Fitting an antibody Fv to a DUF952 domain-containing protein

This site on a DUF952 domain-containing protein from the Terrabacteria group poses a problem of mixed chemistry. Arginines and acidic residues lie among small hydrophobic patches and prolines, spread over strands, loops and a helix. A binder must cover the nonpolar surface while finding partners for the polar groups that it shields from water.

Target sequence: MAFDRSATGLMHSTFHLVPRDTWLAREAGVLPAEPYVAASLVTEGFVHCTDGLDELGPTFDRHYSSDPAAFFALTIDLDALDVPWRFDAPGSPYPHIYGPIIRSAILYCSRVDRTPDGRFAGLEPVSEHS

Starting Fv: VH: EVQLLESGPELVRLGASVKVSCKASGYTFTGYYMYWVKQSHGKSLEWIGYIYPYDDFTSYNQKFKGKATLTVDKSSSTAFMHLNSLTSEDSAVYYCARSGTTDTTSYPMAYWGQGTSVTVSS VL: DIVMTQAAPSVPVTPGESVSISCRSSKSLYHPLFGNMLYWFLQRPGQSPQLLIYRASNRVSGVPDRFSGSGSGTAFTLRISKVEAEDVGVYYCMQQDGDLYTFGGGTKLDVK

The two are predicted to dock like this:
């Protein structure tokens, strides 16, 4: 592991960015019960994540500032996953999850606030309809 | 300077509709959430809902679903609240309020309009 | 639904004295990412509400340091040291649960 949070004894959570409408897609008014499958799991073999708010903003800007979709940030408990995850580079703040994310590992959902030019401007918690 | 200027007082009849406006200035309209809050005469505040002008996303207090509809006009930097099927319980002052931000987070209802009085008469 | 309770509808105070205004919630307001999701507002007579404190203890820029917020979980306090005449008005707490918001009933500060 390139970044060893388990040596500090801290619970490890991370952020995953997802289009709002993808996350809100529902059958019969409820979110799906099956594990979450990010598009990158299919195309790249892992789910993209970002440790820490300080890194989340730059990551959003780099990948999504020109994307008109609204985004949510999922807070994922890496210690609750039933699939492997790791850092693939020394000192990287970007853990990669190698499988679908069970819903019980998704702790919180937050909306991504944006500037008019589409850049990250913070997070706000969202409720059940998010 | 952030300013939210609401439309003037409304006297409306039972069963009619009203549209309250909130014109924003001094900031980039699409970058901040707009909240609407009701204050019945001499009483506490009730959150109605919010709208994100960037993409028109709305969220409503369940109490106000079907009663209030929030919209924006980006070209005029103006938020609107439409109230339908008015009853005496809808008589109140209605405020718009904008989110505030720090370097890395945001918080609700940091800047307020002056309020719009709506009076529903029989 | 979360119930927000401000047990005192009115609190008298003499200018220069300190006062505390209490607010309780029926459910813990603590969020691991954002802290305690509790807000304090002042509404002066004839005016719009003014946000004083966000996330339980953070003063909004421009709010005098005689206003301080404290508490956690289900019990919160707004303290006003050295009360001034302009502090008259109604103080509301508000909770945030996700993107849902609930105000307390308000506490009127009677400055004499």
């Amino acid at each position: 592991m390139a970044f060893d949070r388990s040596a500090t004894g801290l619970m490890h959570s991370t952020f995953h960015l997802v289009p709002r409408d993808t996350w809100l897609a529902r059958e019969a008014g409820v979110l799906p019960a099956e594990p979450y499958v990010a598009a990158s799991l299919v195309t790249e073999g892992f789910v993209h994540c970002t440790d820490g708010l300080d890194e989340l903003g730059p990551t959003f800007d780099r990948h999504y500032s020109s994307d008109p979709a609204a985004f949510f940030a999922l807070t994922i408990d890496l210690d609750a996953l039933d699939v492997p995850w790791r850092f693939d580079a020394p000192g990287s703040p970007y853990p990669h999850i190698y499988g679908p994310i069970i819903r019980s590992a998704i702790l919180y959902c937050s909306r991504v606030d944006r500037t008019p030019d589409g850049r990250f401007a913070g997070l706000e918690p969202v409720s059940e309809h998010s | 300077e952030v300013q939210l200027l609401e439309s003037g007082p409304e006297l409306v009849r039972l069963g009619a509709s009203v549209k309250v406006s909130c014109k924003a200035s001094g900031y980039t309209f699409t970058g901040y959430y707009m909240y609407w809050v009701k204050q019945s005469h001499g009483k506490s505040l009730e959150w109605i809902g919010y709208i994100y002008p960037y993409d028109d996303f709305t969220s409503y207090n369940q109490k106000f679903k079907g009663k209030a509809t929030l919209t924006v006009d980006k070209s005029s930097s103006t938020a609107f609240m439409h109230l339908n099927s008015l009853t005496s319980e809808d008589s109140a002052v209605y405020y718009c309020a904008r989110s505030g931000t720090t370097d890395t987070t945001s918080y609700p209802m940091a800047y307020w309009g002056q309020g719009t009085s709506v009076t529903v008469s029989s | 639904d979360i119930v927000m309770t401000q047990a005192a509808p009115s609190v008298p105070v003499t200018p220069g004295e300190s006062v505390s205004i209490s607010c309780r919630s029926s459910k813990s307001l603590y969020h691991p990412l954002f802290g305690n999701m509790l807000y304090w507002f002042l509404q002066r007579p004839g005016q719009s509400p003014q946000l004083l404190i966000y996330r339980a203890s953070n003063r909004v820029s421009g709010v005098p340091d005689r206003f301080s917020g404290s508490g956690s979980g289900t019990a919160f306090t707004l303290r006003i040291s050295k009360v001034e005449a302009e502090d008259v008005g109604v103080y509301y707490c508000m909770q945030q649960d996700g993107d849902l918001y609930t105000f307390g009933g308000g506490t009127k500060l009677d400055v004499k």

Every structure and every effect on binding here is a computational prediction, not a measurement. Numbering runs sequentially along each chain and follows no antibody scheme. Binder residues are labelled heavy or light, and all others belong to the target.

At the outset, heavy Tyr33, Tyr35 and Tyr50 hydrogen-bond to the target's Arg111, and heavy Asp55 forms a salt bridge with Arg20. The light chain's CDR-L1 covers Phe15, Tyr108, Leu123 and Pro125. Each step is made from, and compared with, the parent sequence, meaning the best design so far.

1. The step puts glycine in place of heavy Asp56, which has no lasting target contact, and valine in place of heavy Thr101, which grazes Ala121 from CDR-H3. The pair is predicted to boost binding, and both replacements enter the parent sequence. The glycine makes no steady contact either, while the valine rests against Ala121. Trading a hydroxyl for a methyl plausibly suits this nonpolar neighbour, although the glycine may also help by relaxing CDR-H2.

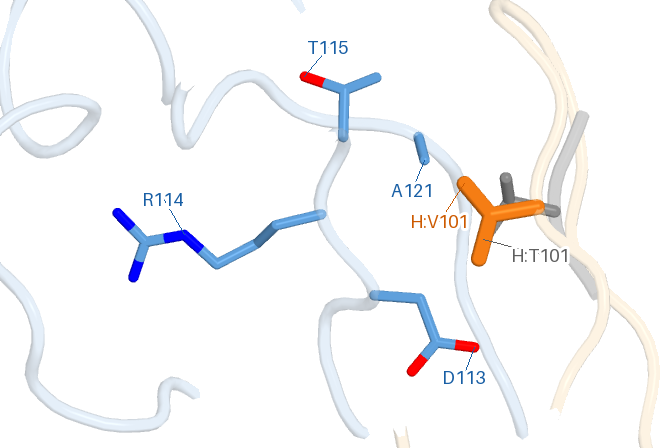
Valine (orange) in place of heavy Thr101 (gray), with target Asp113, Arg114, Thr115 and Ala121 in blue. Dashes in these pictures mark polar contacts in a single prediction; the text goes by what most predictions agree on, which may be fewer bonds.

2. Serine goes in place of heavy Tyr54, which lies against Pro68, and lysine in place of heavy Ser106, which hydrogen-bonds to Asp113. The variant underperforms in silico and is dropped. The lysine forms a salt bridge with Asp113, but the Pro68 contact disappears and the binder shifts, breaking the bond from heavy Tyr35 to Arg111. A new charge pair apparently cannot repay the lost fit.

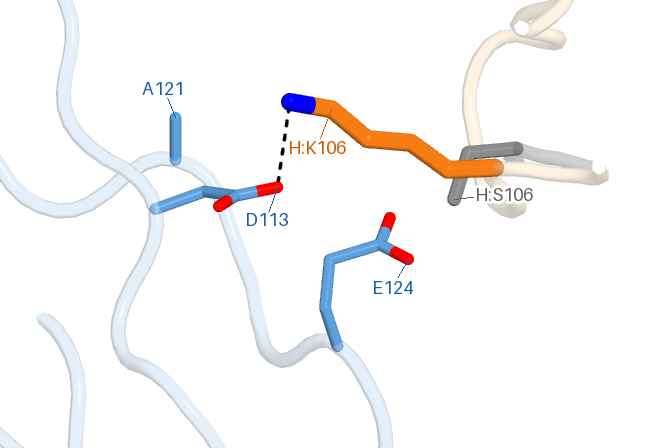
Lysine in place of heavy Ser106, with target Asp113, Ala121 and Glu124.

3. Aspartate is tried in place of heavy Tyr54, the partner of Pro68, with threonine back in place of heavy Val101, the partner of Ala121. The modelled interaction gets much weaker, so the parent sequence stays. No reliable binding arrangement emerges. Both replacements make a nonpolar contact more polar, which may explain the loss.

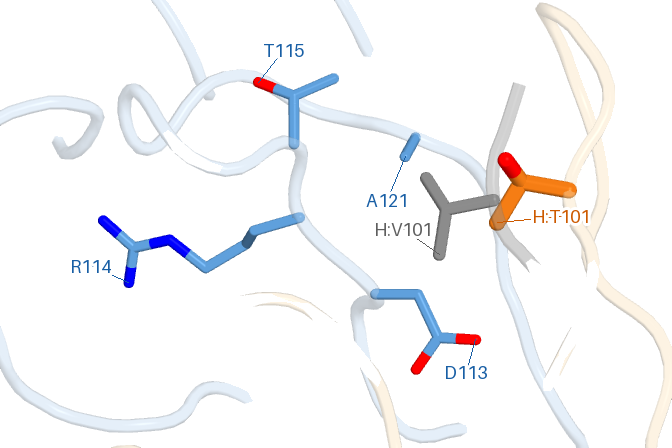
Threonine in place of heavy Val101, with target Asp113, Arg114, Thr115 and Ala121.

4. This step has histidine in place of heavy Asp55, which pairs with Arg20 but sits near the negative Asp21, and proline in place of light Gly98, which skims Pro125, Val126 and Ser127. The variant is predicted to bind far more weakly and is set aside. The histidine meets Ala69 and the proline meets Pro125 and Val126, but the salt bridge is gone, as are the contacts of heavy Phe57 with Leu24 and of light Asp99 with the Ser127 side chain. The attraction to Arg20 may be worth more than relief from Asp21, though the proline could also strain CDR-L3.

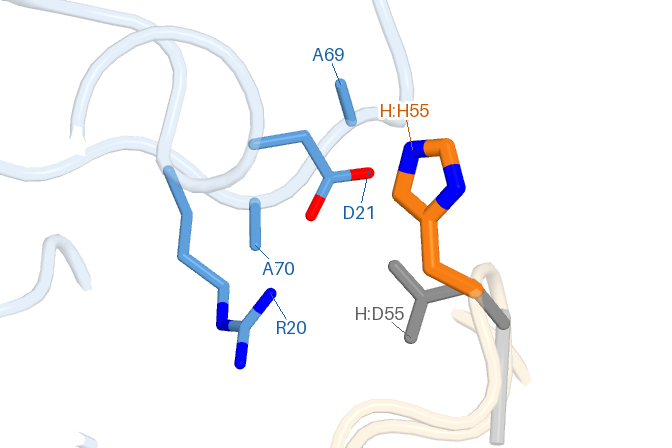
Histidine in place of heavy Asp55, with target Arg20, Asp21, Ala69 and Ala70.

5. Serine in place of heavy Tyr54, beside Pro68, now comes with tyrosine in place of heavy Thr102, which only brushes Ala121. This is expected to reduce affinity sharply, and neither is kept. The binder cannot be placed with confidence, so contacts cannot separate the cost of a ring lost in CDR-H2 from that of a ring added in CDR-H3.

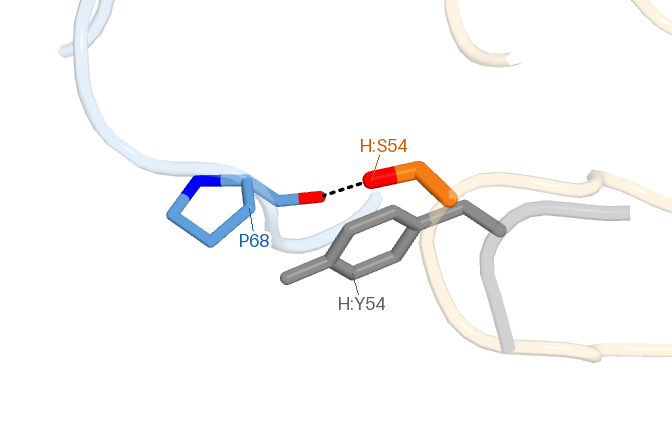
Serine in place of heavy Tyr54, with target Pro68.

6. Proline stands in place of heavy Asp55, the salt-bridge partner of Arg20, and glutamine in place of heavy Asp103, which lightly touches Phe120 and Ala121. The design underperforms badly in silico and is discarded. Its position on the target is uncertain. Losing the charge that faces Arg20 and constraining the CDR-H2 backbone are both plausible causes.

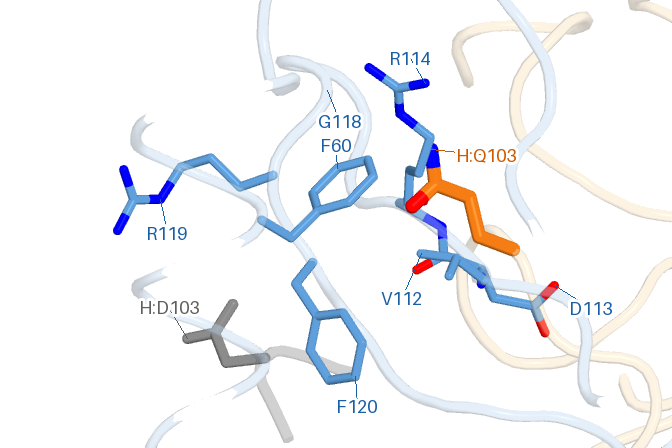
Glutamine in place of heavy Asp103, overlaid on the parent pose, with target residues including Arg114, Arg119 and Phe120.

7. The replacements are leucine in place of heavy Tyr107, in marginal contact with Glu124, and tyrosine in place of light Phe34, which covers Leu123, Glu124 and Pro125. Together they are predicted to diminish binding greatly, and the parent sequence stands. No dependable complex results. The added hydroxyl might be costly to bury, or the heavy-chain ring might be needed to support CDR-H3.

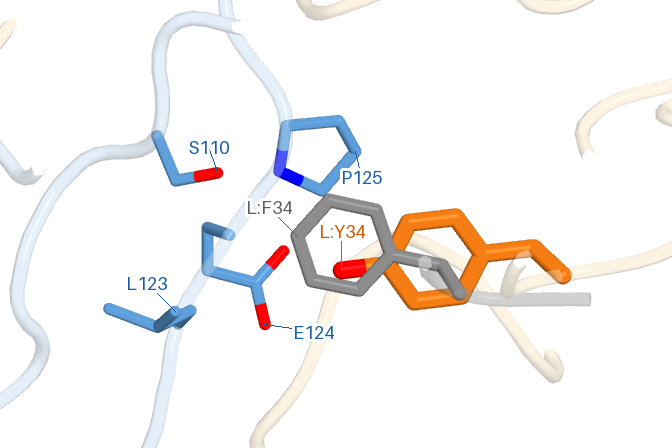
Tyrosine in place of light Phe34, with target Ser110, Leu123, Glu124 and Pro125.

8. Leucine goes in place of heavy Tyr50, now only grazing Arg111, Val126 and Ser130, and phenylalanine in place of heavy Ser106, which bonds to Asp113. Predicted binding is far weaker, and the pair is dropped. There is no trustworthy pose to inspect, but phenylalanine cannot supply the serine's hydrogen bond and is probably a poor neighbour for a carboxylate.

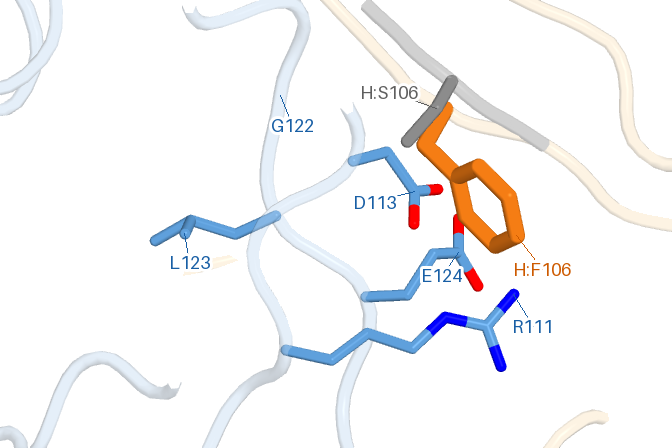
Phenylalanine in place of heavy Ser106, overlaid on the parent pose, with target Arg111, Asp113 and Glu124.

9. Next come glutamate in place of heavy Val101, which rests on Ala121, and histidine in place of light Tyr101, at the edge of Arg111. The modelled interaction weakens greatly, and neither is retained. Neither new side chain holds a target contact, and the binder shifts. Heavy Tyr33 gains hydrogen bonds to Arg111 and Asp113, but heavy Tyr32 leaves Pro116, heavy Tyr52 leaves Ala70 and heavy Tyr35 loses its bond to Arg111. A charge probably fits poorly against the methyl group of Ala121.

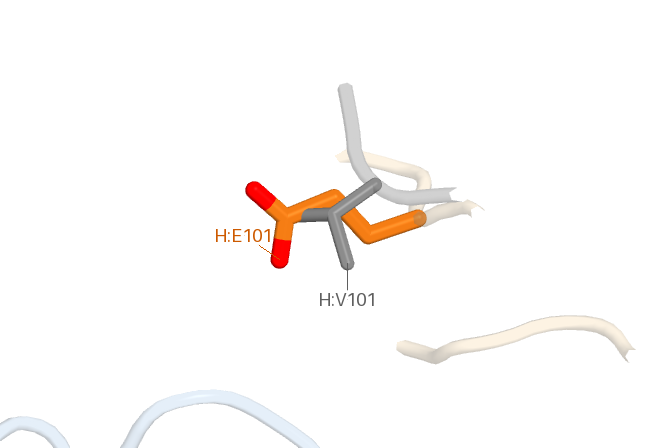
Glutamate in place of heavy Val101, with no target residue near enough to draw.

10. The step puts phenylalanine in place of heavy Met109, which has no steady target contact, and serine in place of light Gly98, which skims Pro125, Val126 and Ser127. The variant is predicted to bind more tightly and becomes the parent sequence. The serine hydrogen-bonds to the backbone of Val126 and Ser127, while light Asp99 gives up its bond to the Ser127 side chain. Satisfying the target's backbone is a likely benefit. The phenylalanine still makes no steady contact, but could contribute through packing within the Fv.

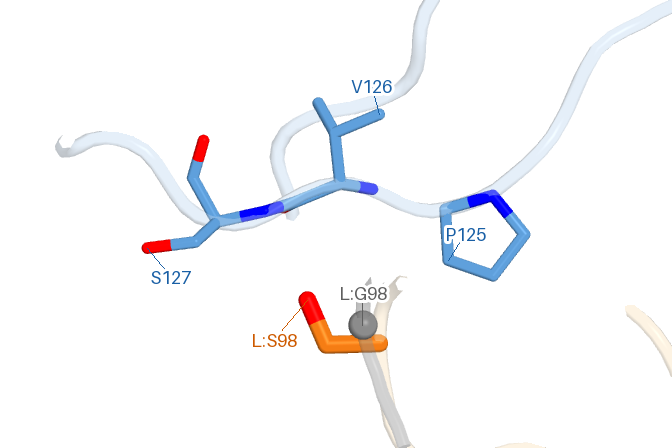
Serine in place of light Gly98, with target Pro125, Val126 and Ser127.

11. Serine in place of heavy Tyr54, on Pro68, is combined with isoleucine in place of light Arg55, which bonds to the Leu123 backbone and forms a salt bridge with Glu124. The combination is expected to reduce affinity and is not kept. The serine scarcely reaches Pro68, the isoleucine loses the arginine's contacts, and light Gln96 no longer bonds to Glu124. Reduced packing and a thinner polar network probably share the cost.

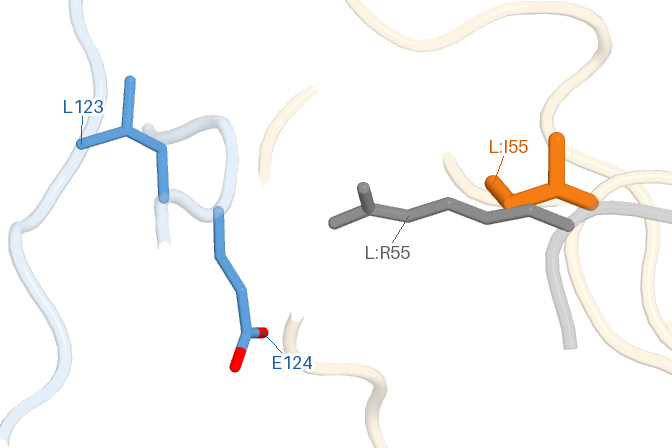
Isoleucine in place of light Arg55, with target Leu123 and Glu124.

12. This step pairs leucine in place of heavy Tyr50, which brushes Arg111 and Val126, with tyrosine in place of heavy Thr102, which brushes Ala121. In silico it falls far below the parent sequence, which is retained. Neither new residue engages the target firmly, and hydrogen bonds vanish from heavy Thr105 to the Ala121 backbone and from light Arg55 to the Leu123 backbone. Residues with little direct contact may still position those that bind.

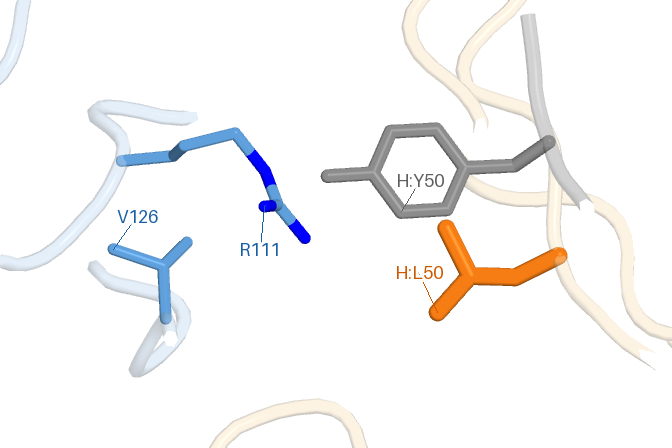
Leucine in place of heavy Tyr50, with target Arg111 and Val126.

13. Glutamate goes in place of heavy Tyr32, which lies on Pro116, and valine in place of light Asp99, which touches Val126 and bonds to the Ser127 backbone. The pair is predicted to diminish binding steeply and is set aside. Both new residues make only glancing contact, and light Ser98 loses its bonds to the target backbone. Gains at Pro68, Ala69 and Ala121 seem unable to compensate for loosening these separate parts of the interface.

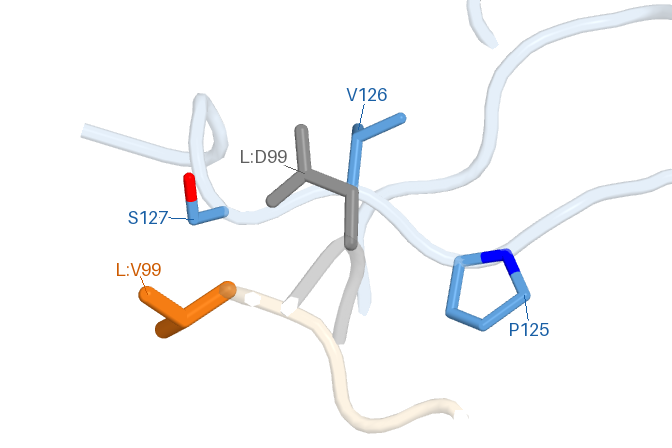
Valine in place of light Asp99, with target Pro125, Val126 and Ser127.

14. Serine is tried in place of heavy Asp55, paired with Arg20, and isoleucine in place of light Phe34, which spans Leu123 to Pro125. Much weaker binding is predicted, so the parent sequence stays. No convincing pose is found. Serine cannot form the salt bridge, and a branched side chain may be a poor substitute for a flat ring.

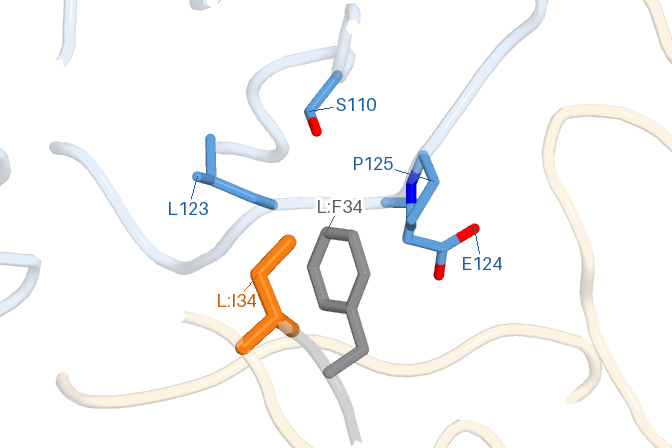
Isoleucine in place of light Phe34, with target Ser110, Leu123, Glu124 and Pro125.

15. The replacements are threonine in place of heavy Tyr33, which lies against Arg111, and glutamine in place of light Asp99, which contacts Val126 and the Ser127 backbone. Expected affinity drops a long way, and neither is carried forward. The complex is too uncertain to read, though threonine presumably lacks the reach and aromatic face that suit an arginine.

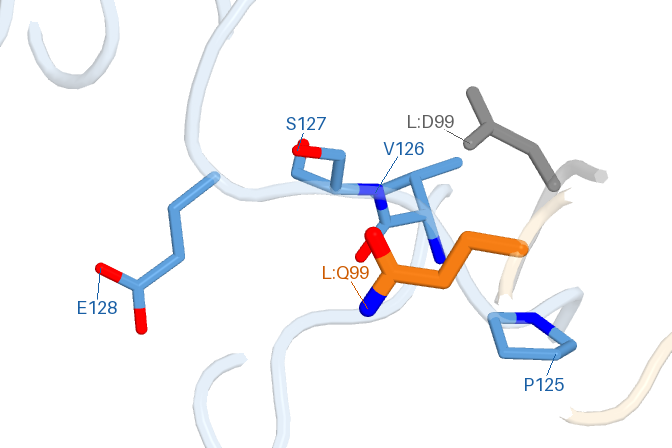
Glutamine in place of light Asp99, overlaid on the parent pose, with target Pro125, Val126, Ser127 and Glu128.

16. Isoleucine stands in place of heavy Thr105, whose backbone bonds to that of Ala121, and histidine in place of light Phe34, over Leu123 to Pro125. The modelled interaction becomes far weaker, and the variant is discarded. It has no well-defined position on the target. A polar ring may suit this patch poorly, and the isoleucine could alter the shape of CDR-H3.

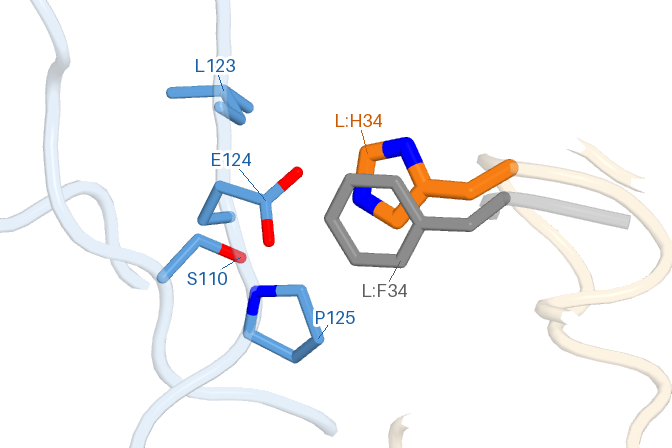
Histidine in place of light Phe34, overlaid on the parent pose, with target Ser110, Leu123, Glu124 and Pro125.

17. Valine goes in place of heavy Asp103, which grazes Ala121, and histidine in place of heavy Ser106, which bonds to Asp113. The design underperforms by a wide margin in silico and is dropped. The valine stays peripheral, and the histidine bonds to both Asp113 and Glu124. However, heavy Thr105 loses its bond to Ala121, and light Arg55 loses its bonds to Leu123 and Glu124. The larger residue may win its contacts by displacing more useful ones.

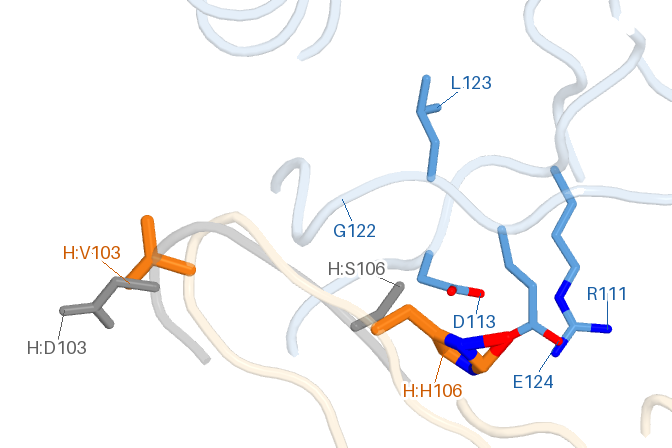
Histidine in place of heavy Ser106 and valine in place of heavy Asp103, with target Arg111, Asp113, Leu123 and Glu124.

The best design overall comes from step 10 and carries heavy Gly56, heavy Val101, heavy Phe109 and light Ser98. It is predicted to bind far more tightly than the starting Fv, with moderate confidence in the modelled interface.

Final Fv: VH: EVQLLESGPELVRLGASVKVSCKASGYTFTGYYMYWVKQSHGKSLEWIGYIYPYDGFTSYNQKFKGKATLTVDKSSSTAFMHLNSLTSEDSAVYYCARSGVTDTTSYPFAYWGQGTSVTVSS VL: DIVMTQAAPSVPVTPGESVSISCRSSKSLYHPLFGNMLYWFLQRPGQSPQLLIYRASNRVSGVPDRFSGSGSGTAFTLRISKVEAEDVGVYYCMQQDSDLYTFGGGTKLDVK

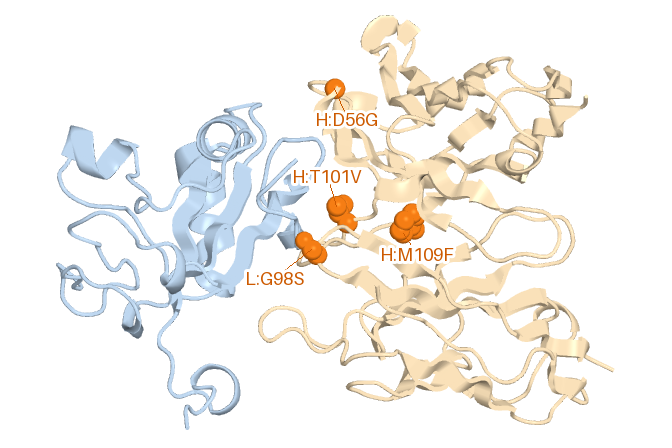
The final complex, with the target in pale blue, the binder in pale orange and side chains that differ from the start as orange spheres.

Because replacements come in pairs, what this target wants at any single position remains an inference. On its nonpolar surfaces, the predictions favor aromatic rings against prolines: heavy Tyr32 on Pro116, heavy Tyr54 on Pro68 and light Phe34 on Pro125 and its neighbours. They also favor a compact hydrophobic residue, heavy Val101, against Ala121. Heavy Phe57 on Arg20 and Leu24, and CDR-L1 on Phe15 and Tyr108, add packing that these steps do not test directly.

For the charged groups, the predictions favor heavy Asp55 opposite Arg20, heavy Tyr33 and heavy Tyr35 around Arg111, the small hydroxyl-bearing heavy Ser106 at Asp113, and light Arg55 with light Gln96 at Glu124. The target backbone from Ala121 to Ser127 takes hydrogen bonds from heavy Thr105, light Arg55, light Ser98 and light Asp99.

The predictions argue against removing the ring of heavy Tyr54 or the charge of heavy Asp55, enlarging heavy Ser106, and replacing light Phe34 or light Asp99, even with similar residues. Variants that alter the lightly engaged heavy Tyr50, heavy Thr102 or heavy Asp103 also fare poorly in silico. A new contact seems to pay only when the surrounding network largely survives.